Mutating a minibinder against a Geobacteraceae response regulator receiver protein

The target is a response regulator receiver protein from Geobacteraceae.

Target sequence: MPDTLRLLCVDDEEHILKTLARFCHNEGITLLTAGSAAEALSILEREPVMIVISDYQMPEKNGLDFLSEVRSKWPQIVRIMLSGFIEPSAVSQALQQGEIFGFLPKPWQRNDLKNLIQTAAAQYRAGTTTERTAR

Starting binder sequence: SYSVEDLEELLKSMSSRELAKEFGKFIVYASKKPDFKSLSKEDESEIFRVFMSGGDIREFLKFLKERYGIEPEIFVELFFEFKRSQQ

This is the structural model for those sequences.
Amino acid sequence: MPDTLRLLCVDDEEHILKTLARFCHNEGITLLTAGSAAEALSILEREPVMIVISDYQMPEKNGLDFLSEVRSKWPQIVRIMLSGFIEPSAVSQALQQGEIFGFLPKPWQRNDLKNLIQTAAAQYRAGTTTERTAR
Amino acid sequence: SYSVEDLEELLKSMSSRELAKEFGKFIVYASKKPDFKSLSKEDESEIFRVFMSGGDIREFLKFLKERYGIEPEIFVELFFEFKRSQQ
Repeated sequence: MPDTLRLLCVDDEEHILKTLARFCHNEGITLLTAGSAAEALSILEREPVMIVISDYQMPEKNGLDFLSEVRSKWPQIVRIMLSGFIEPSAVSQALQQGEIFGFLPKPWQRNDLKNLIQTAAAQYRAGTTTERTAR
Repeated sequence: SYSVEDLEELLKSMSSRELAKEFGKFIVYASKKPDFKSLSKEDESEIFRVFMSGGDIREFLKFLKERYGIEPEIFVELFFEFKRSQQ
């Protein structure tokens, strides 16, 4: 496993992607970006990803539906939602059911995002260790 | 009765994941109570965003009072009532 975190951010707003790219650069994190769920799924087929950060409100496919598909196909990828609008009960249910690992609102505070990513990375490593010994 | 300090201590023991999970359940519970019954889905989203932004719980309580007219002592008592209802 590389020491460098590999994140995929899925958001149709370019300024969000640019802001995250800046954060990731400063933190030494490799960031992949997608403007749509379809582009994100294509990237996941070709690239190793540890953490997916997705917006809730996206054209054609909302972020919970997208993250449910990610869970089905790549269950060890840690799923985070980053959104400006969401119903609190939907977030609570997604967390309770394991569809998402964490949630942060837009706009976010830098330290809150950093801490959540660090916790998500720890979750990923614990999960991949378990899978490696599952033979 | 419960204090702001009691609420602060409880919330400090919870991760951001647990806070989001519990507050989402709390909003459903609270939506049936007089002080919260008139809130729109947009209001609930705003309140959730401010709660999840972190920082001092006293700043959140001040926001609730100034924006929605919800007194801090009402929120505190209702949150602990909610927590007891889950046992």

Every structure here is computed, and every outcome rests on a predicted interface score instead of a measured affinity.

Q: How does S45D/F48E, in the binder's third helix, compare with the starting design?

A: It is far inferior by the score. Originally, Ser45 touches target Phe85 and hydrogen-bonds to the Ile86 backbone, while Phe48 lies against target Ile86, Pro88, Val91 and Phe103. The variant cannot be placed reliably on the target. Two carboxylates probably suit this greasy patch poorly, though their effects cannot be separated.

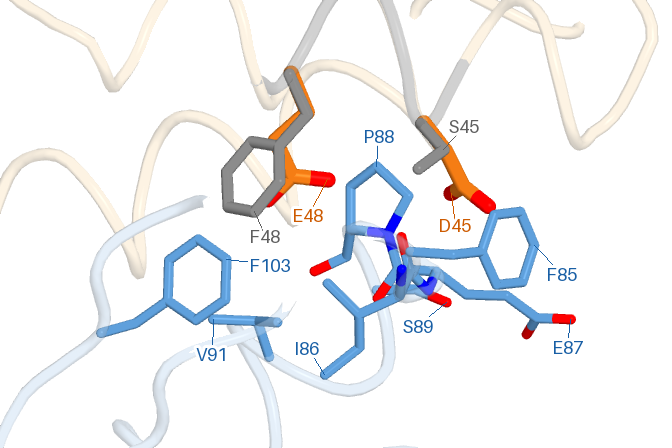
S45D/F48E is overlaid on the earlier pose near target Phe85, Ile86, Pro88 and Phe103, with old side chains gray, new ones orange and target residues blue. Only one of the repeated predictions is pictured each time, with dashes for its possible hydrogen bonds; only those that persist from model to model count as bonds in the text.

Q: What does F48P do on its own?

A: It is predicted to diminish binding greatly, and no dependable pose emerges. Proline removes the ring that spans target Ile86, Pro88, Val91 and Phe103, and may also distort the binder's third helix.

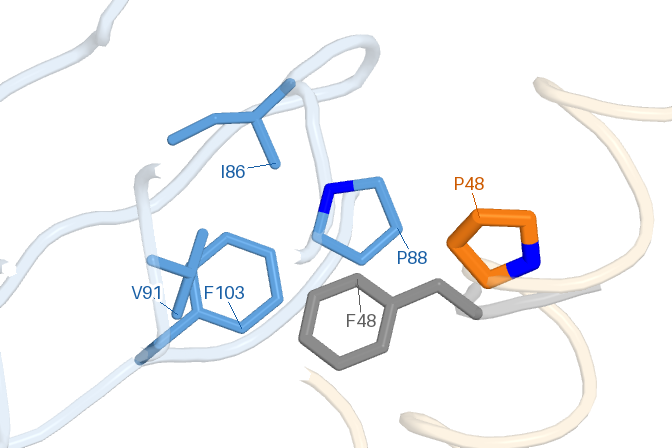
F48P is overlaid on the earlier pose beside target Ile86, Pro88, Val91 and Phe103.

Q: What happens with S45F?

A: This mutation is computed to be favorable. Binder residue 45 gives up its hydrogen bond to the target's Ile86 backbone and instead packs along Gly84, Phe85 and Ile86. The added nonpolar coverage of this loop seems to outweigh both that bond and a lost contact between binder Glu44 and target Pro88. The variant becomes the current lead.

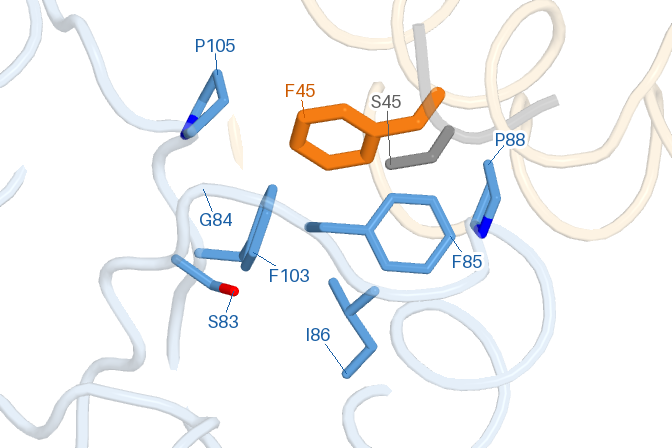
S45F is shown against target Gly84, Phe85 and Ile86.

Q: How does K25E, in the binder's second helix, affect the current lead?

A: The score is essentially unchanged, so the mutation is not kept. Lysine and glutamate both merely graze target Ser92 and Gln96, which may be why reversing the charge matters so little.

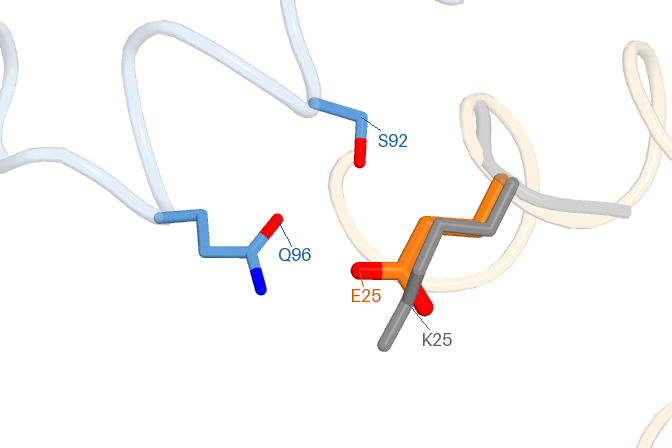
K25E is shown near target Ser92 and Gln96.

Q: And F45M?

A: It is computed to be neutral, and Phe45 stays. Methionine keeps contact with target Phe85 and Ile86, trading Gly84 for Glu87. Binder Ala20 and Met52 gain target Phe103 and Glu44 regains Pro88, while Arg49 loses Pro105. Position 45 apparently needs nonpolar bulk, with or without a ring.

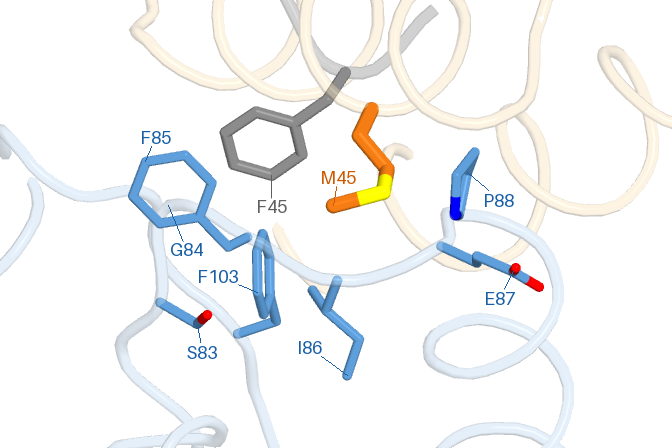
F45M is shown along the target stretch from Gly84 to Pro88.

Q: What comes of E42I, in the third helix?

A: Predicted binding drops sharply, and the binder no longer settles into a reliable pose. Glu42 only brushes target Phe85 in the current lead, so its contacts do not explain the result.

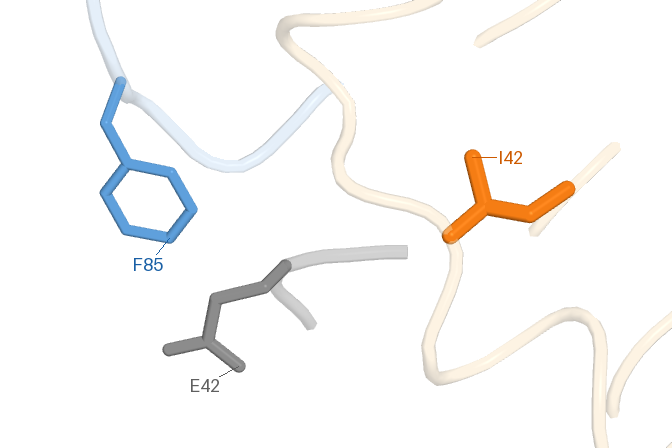
E42I is overlaid on the earlier pose beside target Phe85.

Q: How does S16D/K21R, in the second helix, fare?

A: The pair is computed to be strongly unfavorable. Binder Ser16 skims target Leu116, whereas Asp16 makes no persistent contact. Arg21 keeps the lysine's backbone hydrogen bond to target Ser92 and its packing on Gln96, but loses Leu95. That loss or the new negative charge could be responsible.

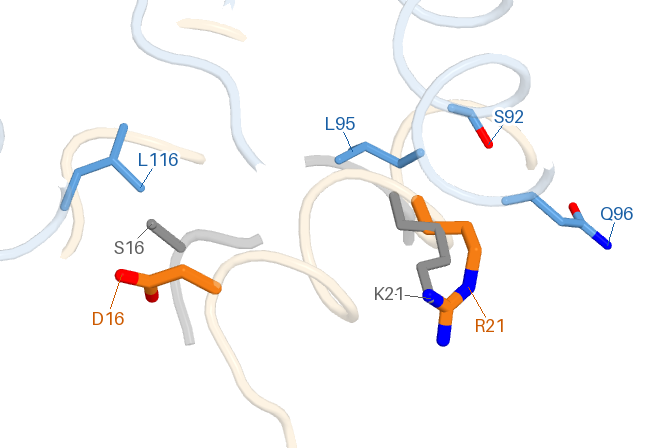
S16D/K21R is shown with target Ser92, Leu95, Gln96 and Leu116.

Q: What about A20Y/F23N, in the same helix?

A: By the score it is much inferior, with no trustworthy pose. In the current lead, Ala20 lightly touches target Val91, Ser92 and Leu95, and Phe23 lightly touches Pro88. Tyrosine may be too large for its space, or asparagine may remove support within the binder.

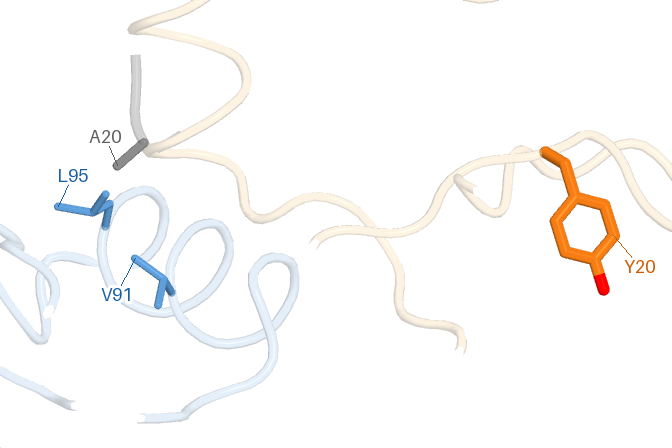
A20Y is overlaid on the earlier pose near target Val91 and Leu95.

Q: What follows from K21L/S53N, one mutation in each contacting helix?

A: Together they are predicted to boost binding. Leu21 retains the backbone hydrogen bond to target Ser92 and packs against Ser92 as well as Leu95 and Gln96. Where Ser53 only grazes target Gln109 and Asp112, Asn53 packs on Gln109 and hydrogen-bonds to the Pro107 backbone. Binder Ala20 also gains target Phe103, and Phe23 and Glu44 gain Pro88. Leucine plausibly suits the nonpolar Leu95, and the amide an exposed backbone, but neither can take sole credit. Both join Phe45 in the current lead.

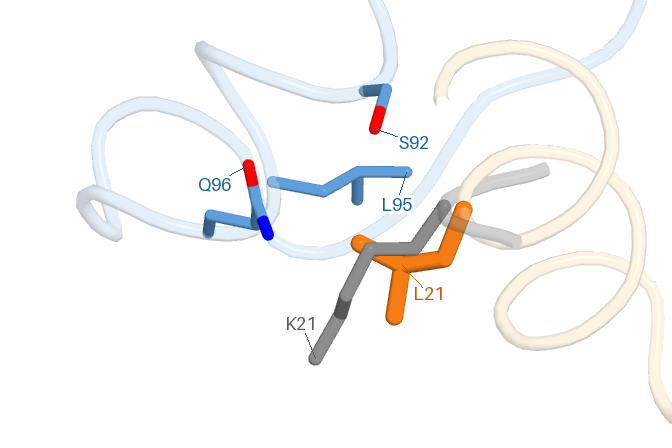
K21L is shown against target Ser92, Leu95 and Gln96.

Q: What is the effect of R17D, in the second helix?

A: It is heavily unfavorable in the computation. Arg17 hydrogen-bonds to the backbone of target Phe101, while Asp17 makes only glancing contacts around it. Binder Ala20 also loses target Phe103, and Arg49 loses Pro107. Aspartate is short and its side chain cannot normally donate a hydrogen bond, which likely explains the cost.

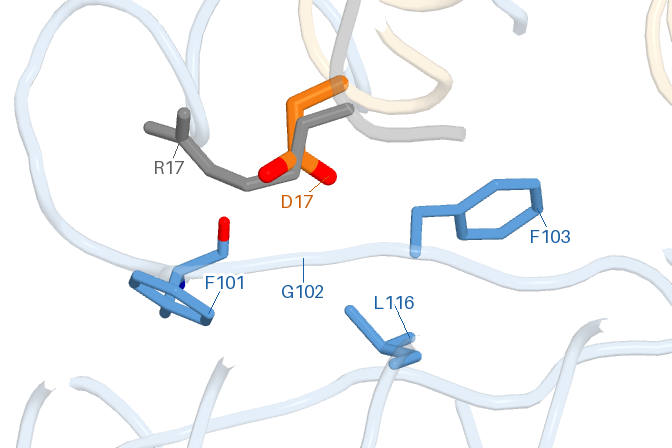
R17D is shown near target Phe101, Gly102, Phe103 and Leu116.

Q: How does I27F/M52V compare with the current lead?

A: It is markedly inferior by the score. In the second helix, Phe27 rests on target Pro88, which Ile27 only skims. In the third, Met52 covers target Phe103 and Pro105, but Val52 reaches only Pro105. Despite new contacts elsewhere, binder Asn53 loses its hydrogen bond, and Ala20 and Phe23 lose their packing. Valine's shorter reach is one possible cause, though the larger ring at 27 could also shift the fit.

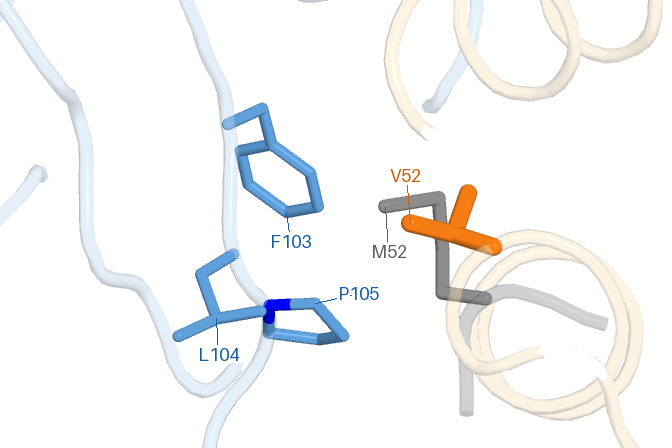
M52V is shown beside target Phe103, Leu104 and Pro105.

Q: What does A20Q do?

A: It is predicted to diminish binding substantially. Gln20 touches target Phe103, as alanine does, and adds a hydrogen bond to its backbone. Other contacts also appear, but binder Phe23 loses target Pro88 and Arg49 loses Pro107. The longer side chain may force the binder to reseat, at a cost the new bond does not repay.

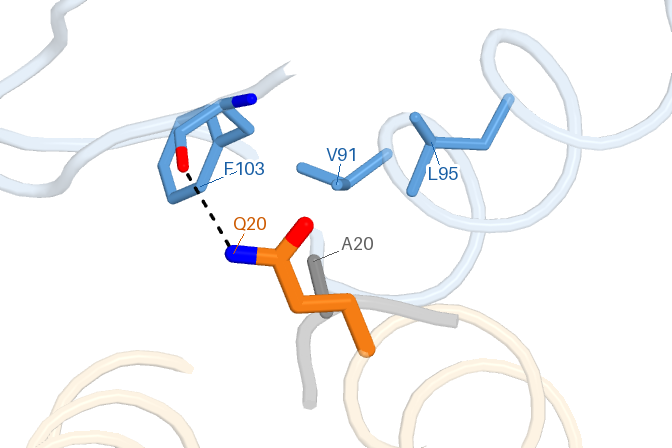
A20Q is shown with target Val91, Leu95 and Phe103.

Q: Where does F48V leave the design?

A: The variant scores as far inferior. Binder Phe48 bridges target Pro88, Val91 and Phe103, whereas valine touches only Pro88. Binder Phe45 and Met52 pick up target Phe103 and Leu104 respectively, but Phe23 and Arg49 each lose a contact. Being nonpolar is evidently not enough here: the patch seems to need a large side chain.

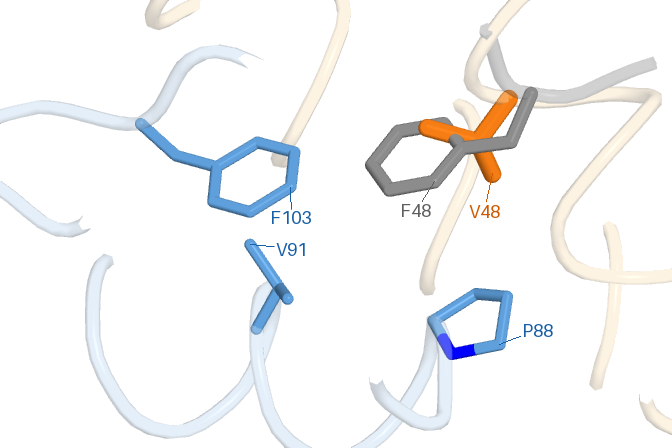
F48V is shown facing target Pro88, Val91 and Phe103.

Q: How does N53T perform?

A: It is computed to be unfavorable. Asn53's hydrogen bond to the target's Pro107 backbone and its packing on Gln109 give way to faint contacts with Pro105, Pro107 and Gln109. Threonine is probably too short to stand in for the amide.

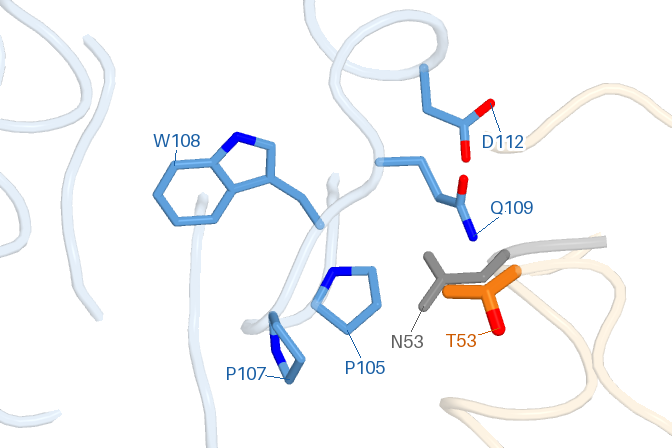
N53T is shown near target Pro105, Pro107 and Gln109.

Q: What results from E44I, in the third helix?

A: The model predicts diminished binding. Both side chains pack on target Pro88. Binder Arg17 gains contacts with target Leu95, Phe45 shifts from Gly84 to Glu87, and Arg49 loses Pro107. These changes offer no clear cause, although isoleucine has no polar group to offer the neighboring target Glu87.

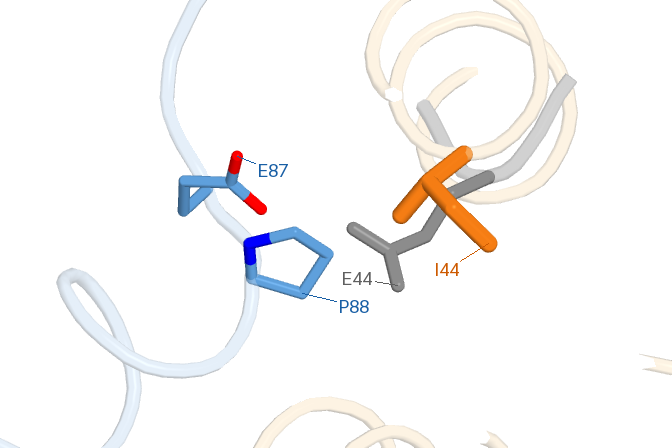
E44I is shown beside target Glu87 and Pro88.

Q: And the combination A20V/N53Q?

A: It is strongly unfavorable by computation. Val20 meets target Val91 and Leu95 in place of Phe103. Gln53 preserves the hydrogen bond to the target's Pro107 backbone but packs on Pro105 instead of Gln109. Binder Phe23 and Glu44 both lose target Pro88, and Phe48 loses Val91. Crowding at position 20 would fit the A20Q result, but Gln53 may contribute.

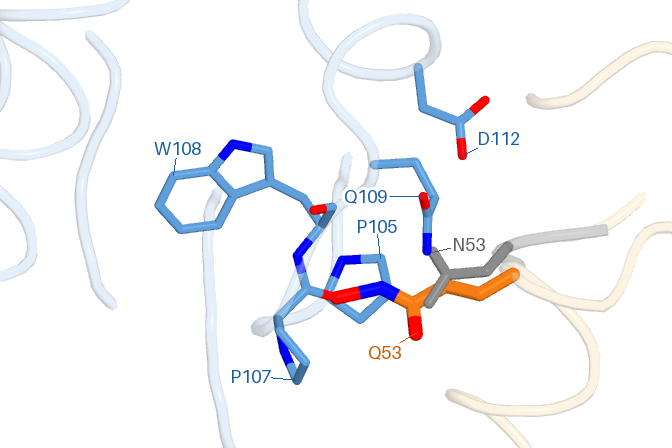
N53Q is shown with target Pro105, Pro107 and Gln109.

Q: What does A20L do alone?

A: A large fall in binding is predicted. Leu20 contacts target Leu95 instead of Phe103. Binder Arg17 and Phe45 gain contacts, but Phe23 and Glu44 leave target Pro88 and Asn53 loses its hydrogen bond. Polar and nonpolar replacements both fare poorly at position 20, suggesting that size is the problem.

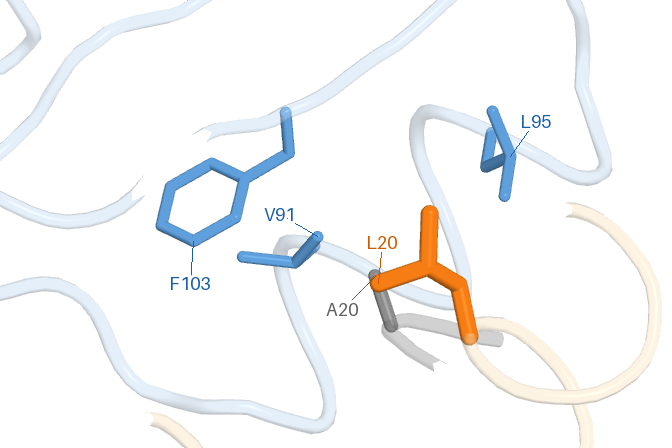
A20L is shown among target Val91, Leu95 and Phe103.

Q: How does G24S/V28H, in the second helix, turn out?

A: The score puts it far below the current lead. Gly24 sits lightly against target Pro88, Ser89 and Ser92; Ser24 packs on Pro88 and Ser92 and hydrogen-bonds to the Pro88 backbone. Val28 grazes target Ser89, while His28 has no lasting contact. Binder Leu21 loses its hydrogen bond to target Ser92, and Phe23 and Glu44 lose Pro88. Even serine may wedge the helix away, though the histidine's role is unresolved.

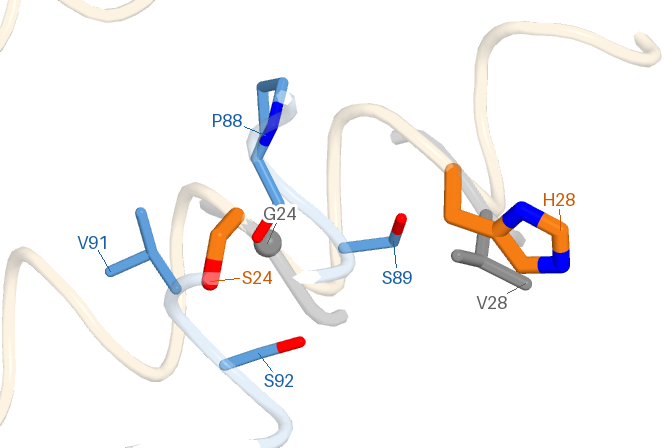
G24S/V28H is shown with target Pro88, Ser89, Val91 and Ser92.

Q: What happens with E44R?

A: It is superior by the score. Arg44 keeps the glutamate's packing on target Pro88 and adds a salt bridge to Glu87, although binder Leu21 loses its hydrogen bond to target Ser92 and Arg49 loses Pro107. Since isoleucine also removes the negative charge yet scores lower, the positive charge is the likely benefit. This variant becomes the current lead.

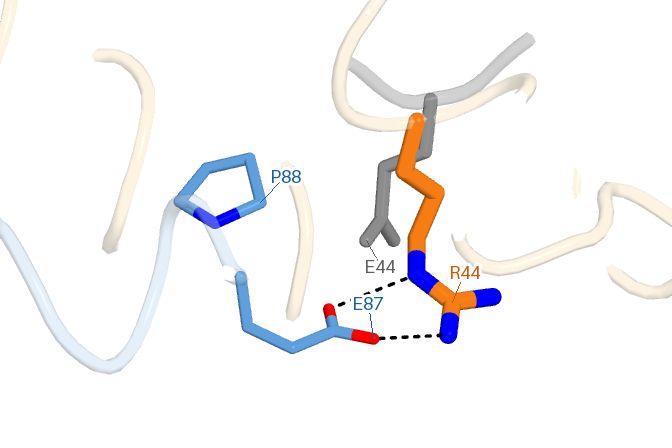
E44R is shown with target Glu87 and Pro88.

The best design overall carries K21L/E44R/S45F/S53N. It is far superior to the starting design by the score, and its interface is predicted with confidence.

Final binder sequence: SYSVEDLEELLKSMSSRELALEFGKFIVYASKKPDFKSLSKEDRFEIFRVFMNGGDIREFLKFLKERYGIEPEIFVELFFEFKRSQQ

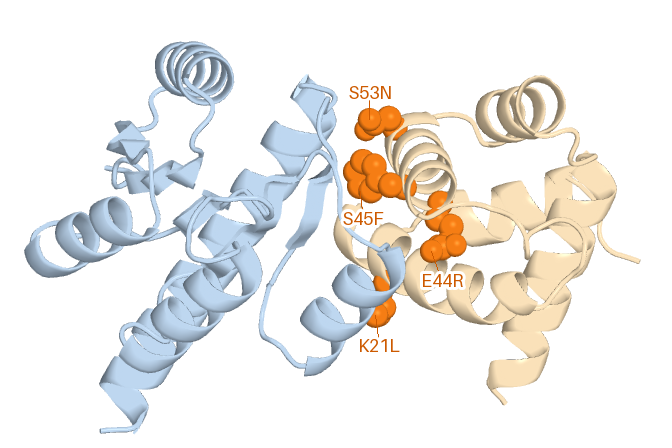
The final complex is shown with the target pale blue, the binder pale orange and the side chains that differ from the start as orange spheres.

For this target, the predictions favor a nonpolar center supplied by the binder's third helix. Phe48 covers target Pro88, Val91 and Phe103, and phenylalanine or methionine at 45 lies along the loop containing Phe85 and Ile86. Binder Arg49 and Met52 rest on target Pro105. The second helix adds Leu21 against target Ser92 and Leu95, Phe23 and Ile27 against Pro88, and a small Ala20 against Phe103.

Around that center, the predictions favor polar side chains that reach specific partners: binder Arg17 to the target's Phe101 backbone, Asn53 to the Pro107 backbone, and Arg44 to the acidic Glu87. Binder position 25 tolerates either charge.

They disfavor replacing binder Phe48 with valine or proline, enlarging Ala20, shortening Arg17 or Asn53 to aspartate or threonine respectively, and putting isoleucine at 42 or 44. Acids at 45 and 48, a smaller residue at 52 and a larger one at 24 also look risky, though these appear only in paired mutations. An extra hydrogen bond seems to offer little when it comes with disturbed packing around target Pro88.